# A nanobody against the helix and strands of ribosomal protein bS6

A helical lysine stood at the centre of the binding site, met by both aromatic and aliphatic side chains of the binder. It belonged to the target, small ribosomal subunit protein bS6 from Candidatus Desantisbacteria, and the binder was a nanobody (VHH) of 118 residues. All structures and effects on binding described here were computed predictions, and none was measured.

Target sequence: MLRNYECVLVLDVVATDEEKEGIIQKIKEMLIQNQGEIEKVEEWGKRALAYSIKKKNEGNYLWLALKGNPELVKDMESYLKLNERILRHLILTRKVPAKIKIQKVKPKEMSANEQR

Starting design: QVQLQESGGGLVQPGGSLRLSCAASGSTSRIIFMGWYRQVPGKERELVATINRAGTPLFADSARGRFTISRGNAKNTVYLQMNNLKPEDTAVYYCWSLKLTIGSGGTWGQGTQVTVSS

Predicted complex (target, then binder):
């Protein structure tokens, strides 16, 4: 019923701390209404994007570890898609408790120069 | 690192009230949530209420309408006012905080027992 997820958010660098915390608040609200939870939130910071998103070449990365049901994740997807401060989001289902360390994987360079 | 110190638990009759307090100390900058969870033996901890830095509360359905959450001066103390208590509210109540940094998840207090019994 409840499953483990990771959520990566790429925020517009102009997003204020208040806007960022408001996004986290909304995510927690959606999860708690259905017995889900935010287990961790990490700031990964500003990073150059491998390719341009909405004419932006950098973003502020947030990583969240979540518990939730699949229907809640669908509601989160809808919210995340409509928020103007969120350039991109990625939600991954996890079957084991180990989290994926994206910065430890060798980055692909195939389109980085077009996106800078 | 954050240390959380709880107080205010005890024994109360059904329909009664209690006020729980939690003071945070240590590295308290970047705390984005403070609040309360509770645990009945043999069950997982469950949310009761949280409050963010803007003062926006969030309540579990079981607490909505009966409990209020607020912050004290300097925003490092949170209070849970529990009214119209029921036997189902009997649990160990834990203060909880979440920082927005790289590291472990939330920080937990030691817990305070709330017992609602006639």

Residues were numbered sequentially along each chain, without an antibody numbering scheme. The lysine, target Lys28, lay against binder Phe33, Leu58 and Trp96 and formed a hydrogen bond with framework Tyr37. The binder's first two loops, CDR1 and CDR2, covered much of the target helix from Lys20 to Ile32, while CDR3 reached the adjacent strand around target Val41.

## Charged residues along the target strand

In the first trial, binding to the target was predicted to be impaired by the substitution of glycine 105 to aspartate. Gly105, in CDR3, had only grazed target Glu39 and Lys40, whereas the aspartate formed a salt bridge with Lys40. That pairing may have been outweighed by the nearness of acidic Glu39 or by the loss of glycine's flexibility, and the starting design was retained.

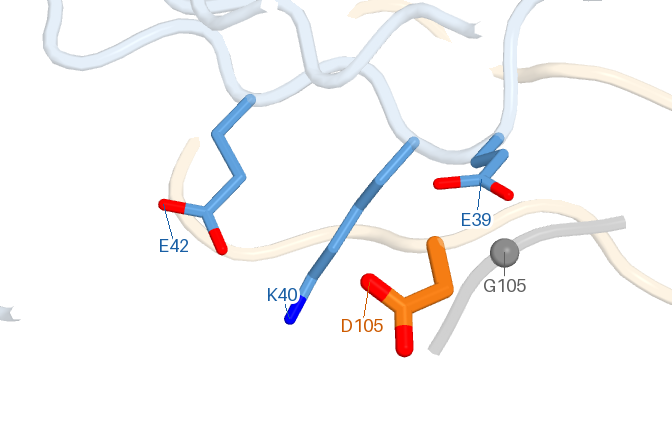
Glycine 105 to aspartate beside target Glu39, Lys40 and Glu42, with the old side chain in gray, the new one in orange and target residues in blue. Each close-up shows one of several predicted models, with close polar atoms joined by dashes; the discussion ignores those that don't recur across predictions.

Predicted affinity was essentially unaltered by arginine 30 to threonine, in CDR1. Arg30 had formed a salt bridge with target Glu43 but also sat near the like charge of target Lys20, and the threonine made no lasting contact. Removing an attraction and a repulsion together may have left the balance unchanged. The arginine was kept.

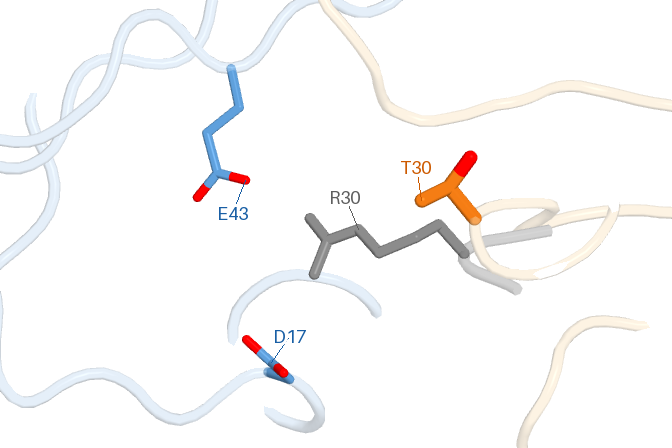
Arginine 30 to threonine, with target Asp17 and Glu43.

## Leucines facing the strand and the helix

For leucine 98 to phenylalanine, the model expected binding to fall steeply. Leu98, in CDR3, had rested against target Val41, and with phenylalanine in its place the binder could not be positioned reliably. The rigid ring was plausibly too large for the space beside the strand.

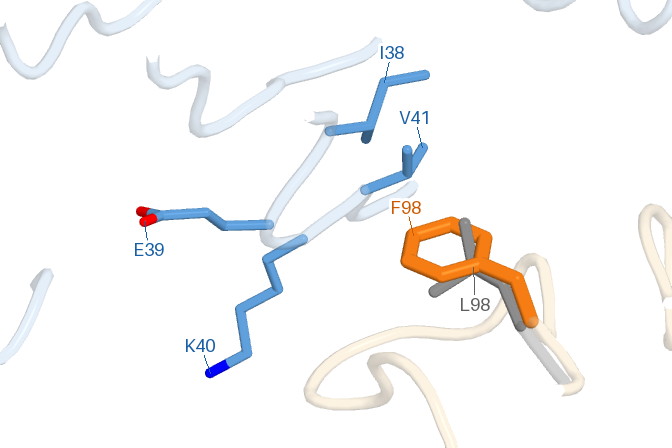
Leucine 98 to phenylalanine, with target Ile38, Glu39, Lys40 and Val41.

The computed outcome for leucine 58 to glutamine, still relative to the starting design, was a large loss. This CDR2 leucine had lain across Lys28, Glu29 and Ile32 of the target helix, and the variant yielded no dependable complex. Lysine and glutamate have hydrocarbon stems beneath their charged tips, and together with isoleucine these probably formed a nonpolar patch ill suited to an amide. Both leucines were retained.

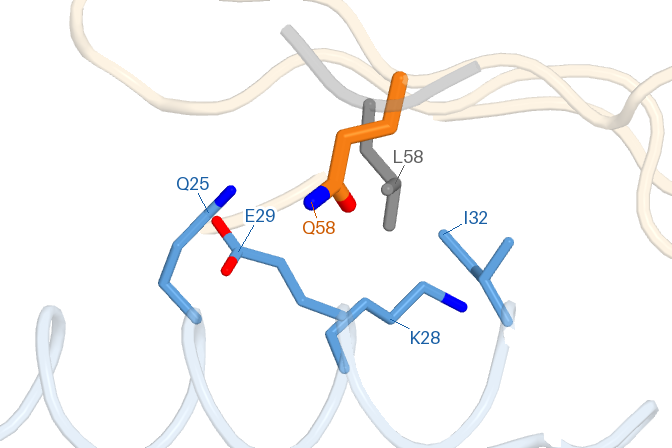
Leucine 58 to glutamine, with target Gln25, Lys28, Glu29 and Ile32.

## CDR3 along the strand

With threonine 101 to aspartate, engagement with the target was predicted to intensify. The old and new CDR3 residues both merely brushed target Val41 and Glu42, so the contacts did not explain the gain. The Asp101 variant became the best design so far and the basis of the trials that followed.

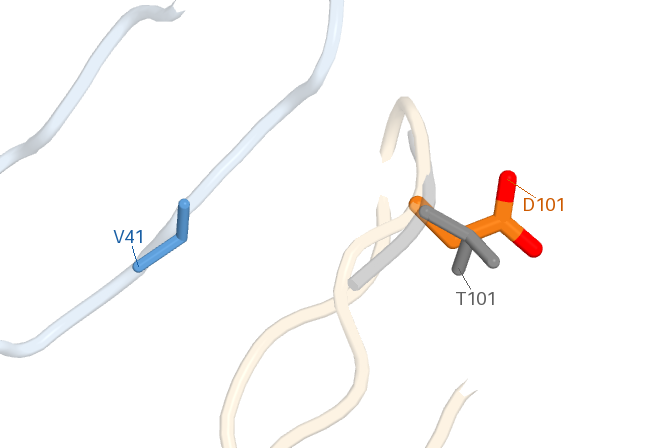
Threonine 101 to aspartate, with target Val41.

The modelled interaction suffered severely under leucine 98 to valine. In the Asp101 design, Leu98 only skimmed the target strand from Ile38 to Val41, yet the valine variant adopted a different pose, with residue 98 lying loosely by target Leu90 and Ile100. Since a smaller side chain had now fared badly as well as a larger one, the position appeared to depend on leucine's particular shape. The substitution was discarded.

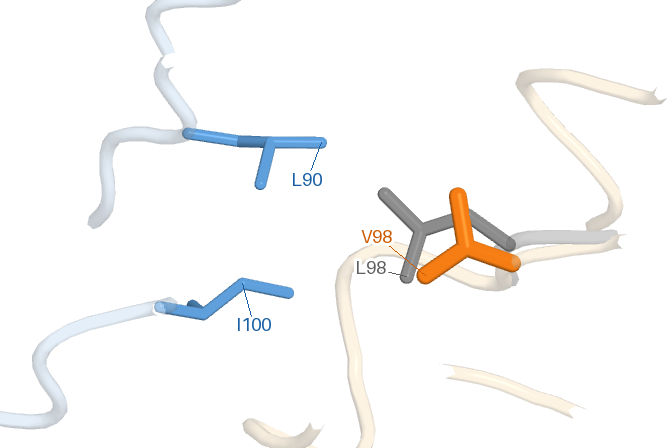
Leucine 98 to valine, with the old binder laid onto the new pose near target Leu90 and Ile100.

Binding was predicted to be preserved under isoleucine 102 to threonine. Ile102, in CDR3, had leaned on target Trp44, while the threonine made only glancing contact with Glu42. Elsewhere, binder Leu98 gained packing against target Ile38, but binder Arg53 and Leu100 lost theirs against target Glu21 and Lys20, respectively. The contact with Trp44 thus seemed dispensable or readily offset, although with no net gain the isoleucine stayed.

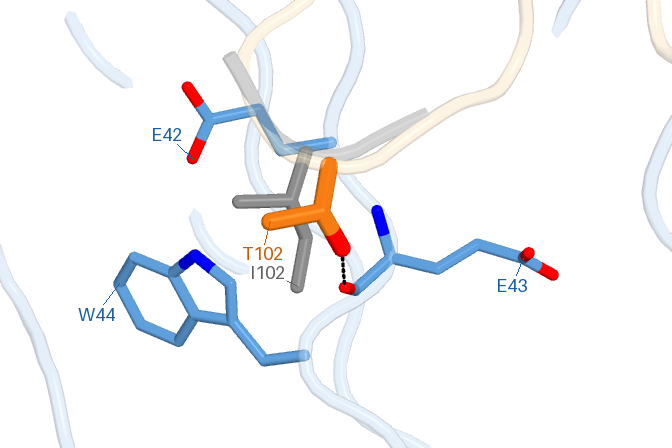
Isoleucine 102 to threonine, with target Glu42, Glu43 and Trp44.

## CDR1 on the helix

Predicted affinity was heavily compromised by phenylalanine 33 to proline. The phenylalanine ring had covered target Ile24, Gln25 and Lys28, and the variant had no trustworthy placement on the target. Proline offers far less surface, restricts the backbone and removes an amide hydrogen, so lost packing and local distortion could both have contributed. Phe33 was retained.

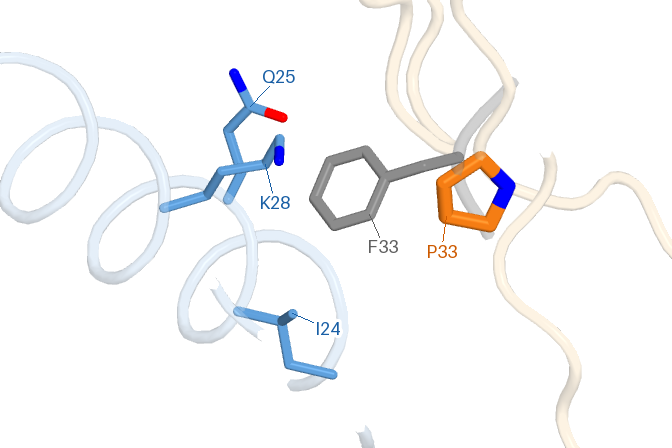
Phenylalanine 33 to proline, with the variant laid onto the earlier design's pose beside target Ile24, Gln25 and Lys28.

## Backbone and side chains of CDR3

Against the best design so far, the predicted outcome for glycine 103 to serine was a large loss. The glycine backbone had formed a hydrogen bond with target Glu42, whereas serine held no steady contact, and binder Thr50 also lost its packing against target Lys28. Glycine can adopt backbone angles that are costly for other residues, and the loop may have needed that freedom to reach the strand.

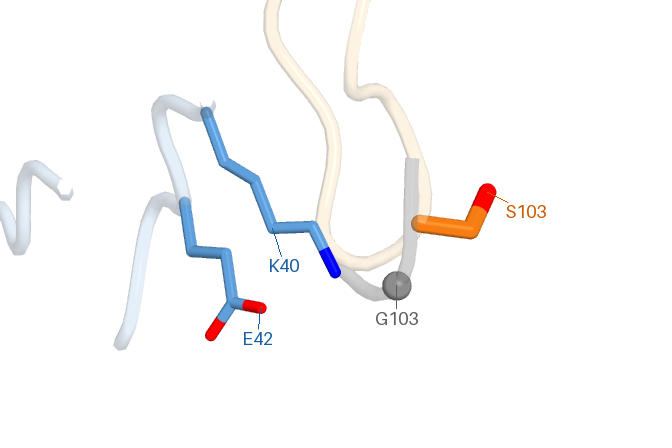
Glycine 103 to serine, with target Lys40 and Glu42.

Engagement was expected to fade sharply with leucine 100 to glutamate. Leu100 had spanned helix and strand, contacting target Lys20, Val41 and Glu43, and no credible bound arrangement emerged for the variant. Although Lys20 offered a possible partner, a carboxylate here would probably have been partly buried against Val41 and repelled by Glu43.

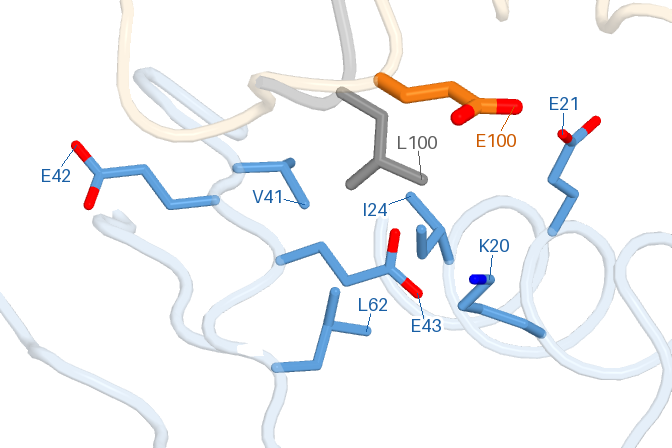
Leucine 100 to glutamate, with the variant laid onto the earlier design's pose among target residues including Lys20, Val41 and Glu43.

The computed interaction suffered greatly under leucine 98 to glutamine. The leucine's light contacts with target Ile38 to Val41 gave way to a complex that could not be modelled with confidence. Glutamine is close to leucine in size but polar, which suggested, alongside the phenylalanine and valine results, that both shape and nonpolar character mattered. None of these three CDR3 substitutions, at positions 103, 100 and 98, was carried forward.

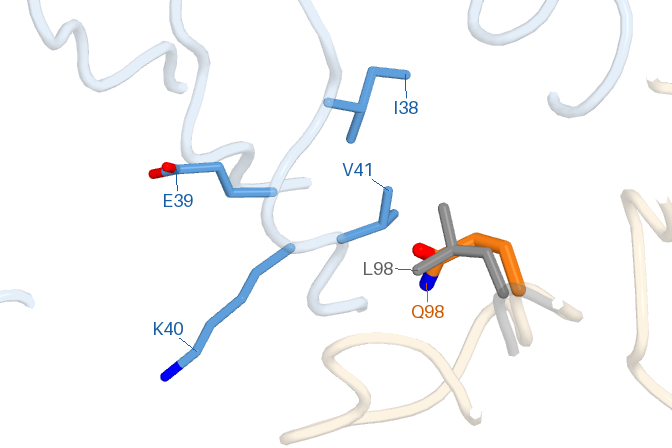
Leucine 98 to glutamine, with target Ile38, Glu39, Lys40 and Val41.

Predicted binding was improved by leucine 100 to methionine. The methionine met the same target residues, Lys20, Val41 and Glu43, and binder Ile32 gained packing against target Val41. Unlike glutamate, methionine kept the position nonpolar, and its flexible, unbranched chain may have let the neighbouring residues settle more closely. The variant carrying Met100 and Asp101 became the best design so far.

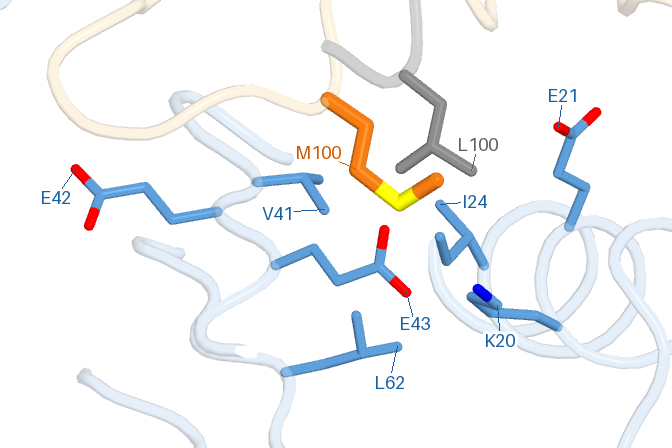
Leucine 100 to methionine, among target residues including Lys20, Ile24, Val41, Glu43 and Leu62.

Computed affinity was effectively unaltered by aspartate 101 to isoleucine. In the Met100 design, the backbone of Asp101 formed a hydrogen bond with the backbone of target Val41, and isoleucine preserved it. A contact made through the main chain could explain why such different side chains were interchangeable, though it left the earlier advantage over threonine unexplained. Asp101 was kept.

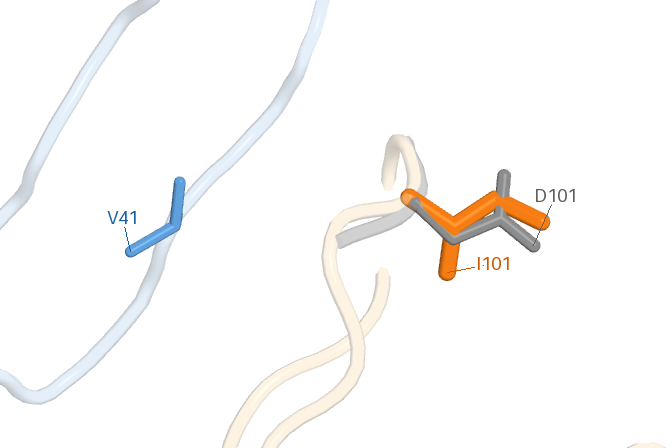
Aspartate 101 to isoleucine, with target Val41.

## Loop residues near target Gln25 and Glu42

For proline 57 to tyrosine, the model expected binding to fall markedly. Pro57, in CDR2, had made only marginal contact with target Gln25, yet the variant could not be placed with any certainty. Direct contacts did not account for this, but the proline, which was retained, may have held the loop in a shape that presented neighbouring Leu58 to the helix.

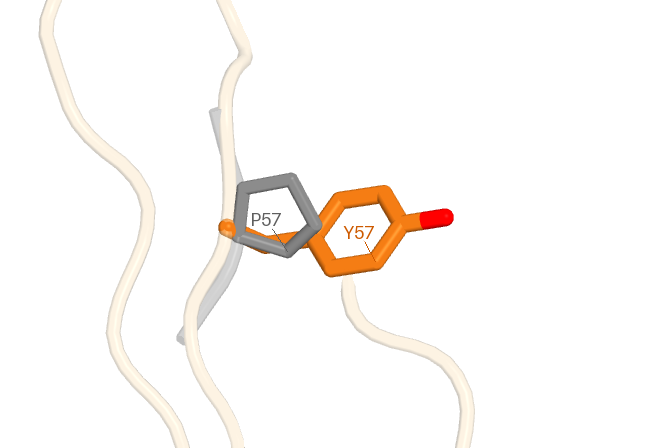
Proline 57 to tyrosine, with the variant laid onto the earlier design's pose and no target residue close enough to be drawn.

The predicted outcome for glycine 103 to asparagine, compared with the best design so far, was a heavy loss. The backbone hydrogen bond to target Glu42 disappeared, the asparagine found no stable partner and the pose shifted. Binder Ile32 lost its packing against target Glu21, as did binder Thr50 and Trp96 against target Lys28. Together with the serine result, this suggested that the loop tolerated a side chain poorly here, and Gly103 stayed.

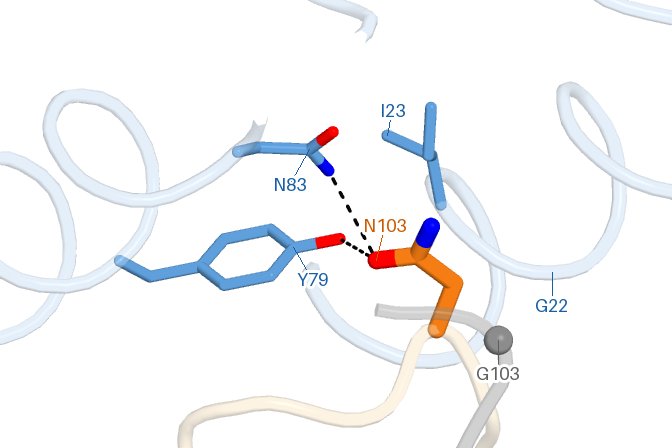
Glycine 103 to asparagine, with the old binder laid onto the new pose near target Gly22, Ile23, Tyr79 and Asn83.

Engagement was predicted to remain steady with threonine 56 to serine, in CDR2. Thr56 had scarcely reached target Gln25, whereas the serine formed a backbone hydrogen bond to it, and binder Asn52 and Leu58 gained packing against the same glutamine. Binder Thr50 and Trp96, however, lost their packing against target Lys28. These changes apparently cancelled, and the substitution was not adopted.

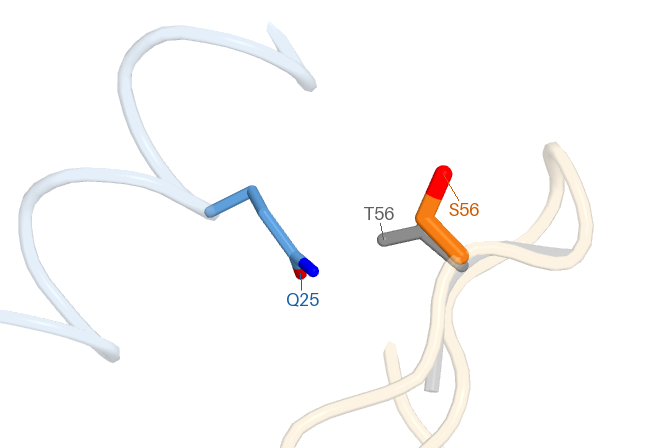
Threonine 56 to serine, with target Gln25.

## The interface as a whole

The best design overall carried two substitutions, threonine 101 to aspartate and leucine 100 to methionine. It was predicted to bind far better than the starting design, and its interface was modelled with confidence.

Final design: QVQLQESGGGLVQPGGSLRLSCAASGSTSRIIFMGWYRQVPGKERELVATINRAGTPLFADSARGRFTISRGNAKNTVYLQMNNLKPEDTAVYYCWSLKMDIGSGGTWGQGTQVTVSS

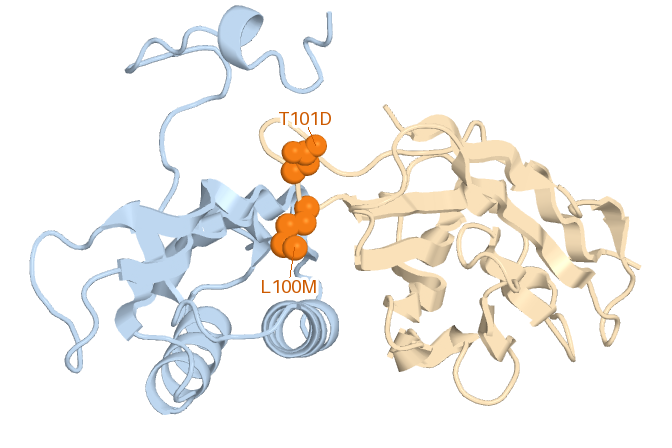
The whole final complex, with the target in pale blue, the binder in pale orange and the substituted side chains, Met100 and Asp101, as orange spheres.

On the target helix, the predictions favored broad nonpolar cover around Lys28, supplied by an aromatic ring at binder position 33 and a leucine at 58, with proline preceding it at 57. Binder Tyr37, Asn52 and Arg53 added polar contacts, and binder Ile32, Leu47, Thr50 and Trp96 added packing, although none of these was varied. Along the strand, the predictions favored leucine at 98, a flexible nonpolar side chain such as methionine at 100, and glycine at 103, with backbone hydrogen bonds from positions 101 and 103 to target Val41 and Glu42, respectively. At 101, aspartate was preferred to threonine, and isoleucine later served about as well.

Binder positions 30, 56 and 102 each tolerated the one alternative tried. The predictions disfavored polar or charged replacements at 58, 98 and 100, a larger or smaller side chain at 98, proline at 33, and the replacement of Pro57 or Gly103. They also disfavored aspartate at 105 despite its new salt bridge, which suggested that this highly charged target rewarded close nonpolar fit and a suitable loop backbone more than added charge pairing.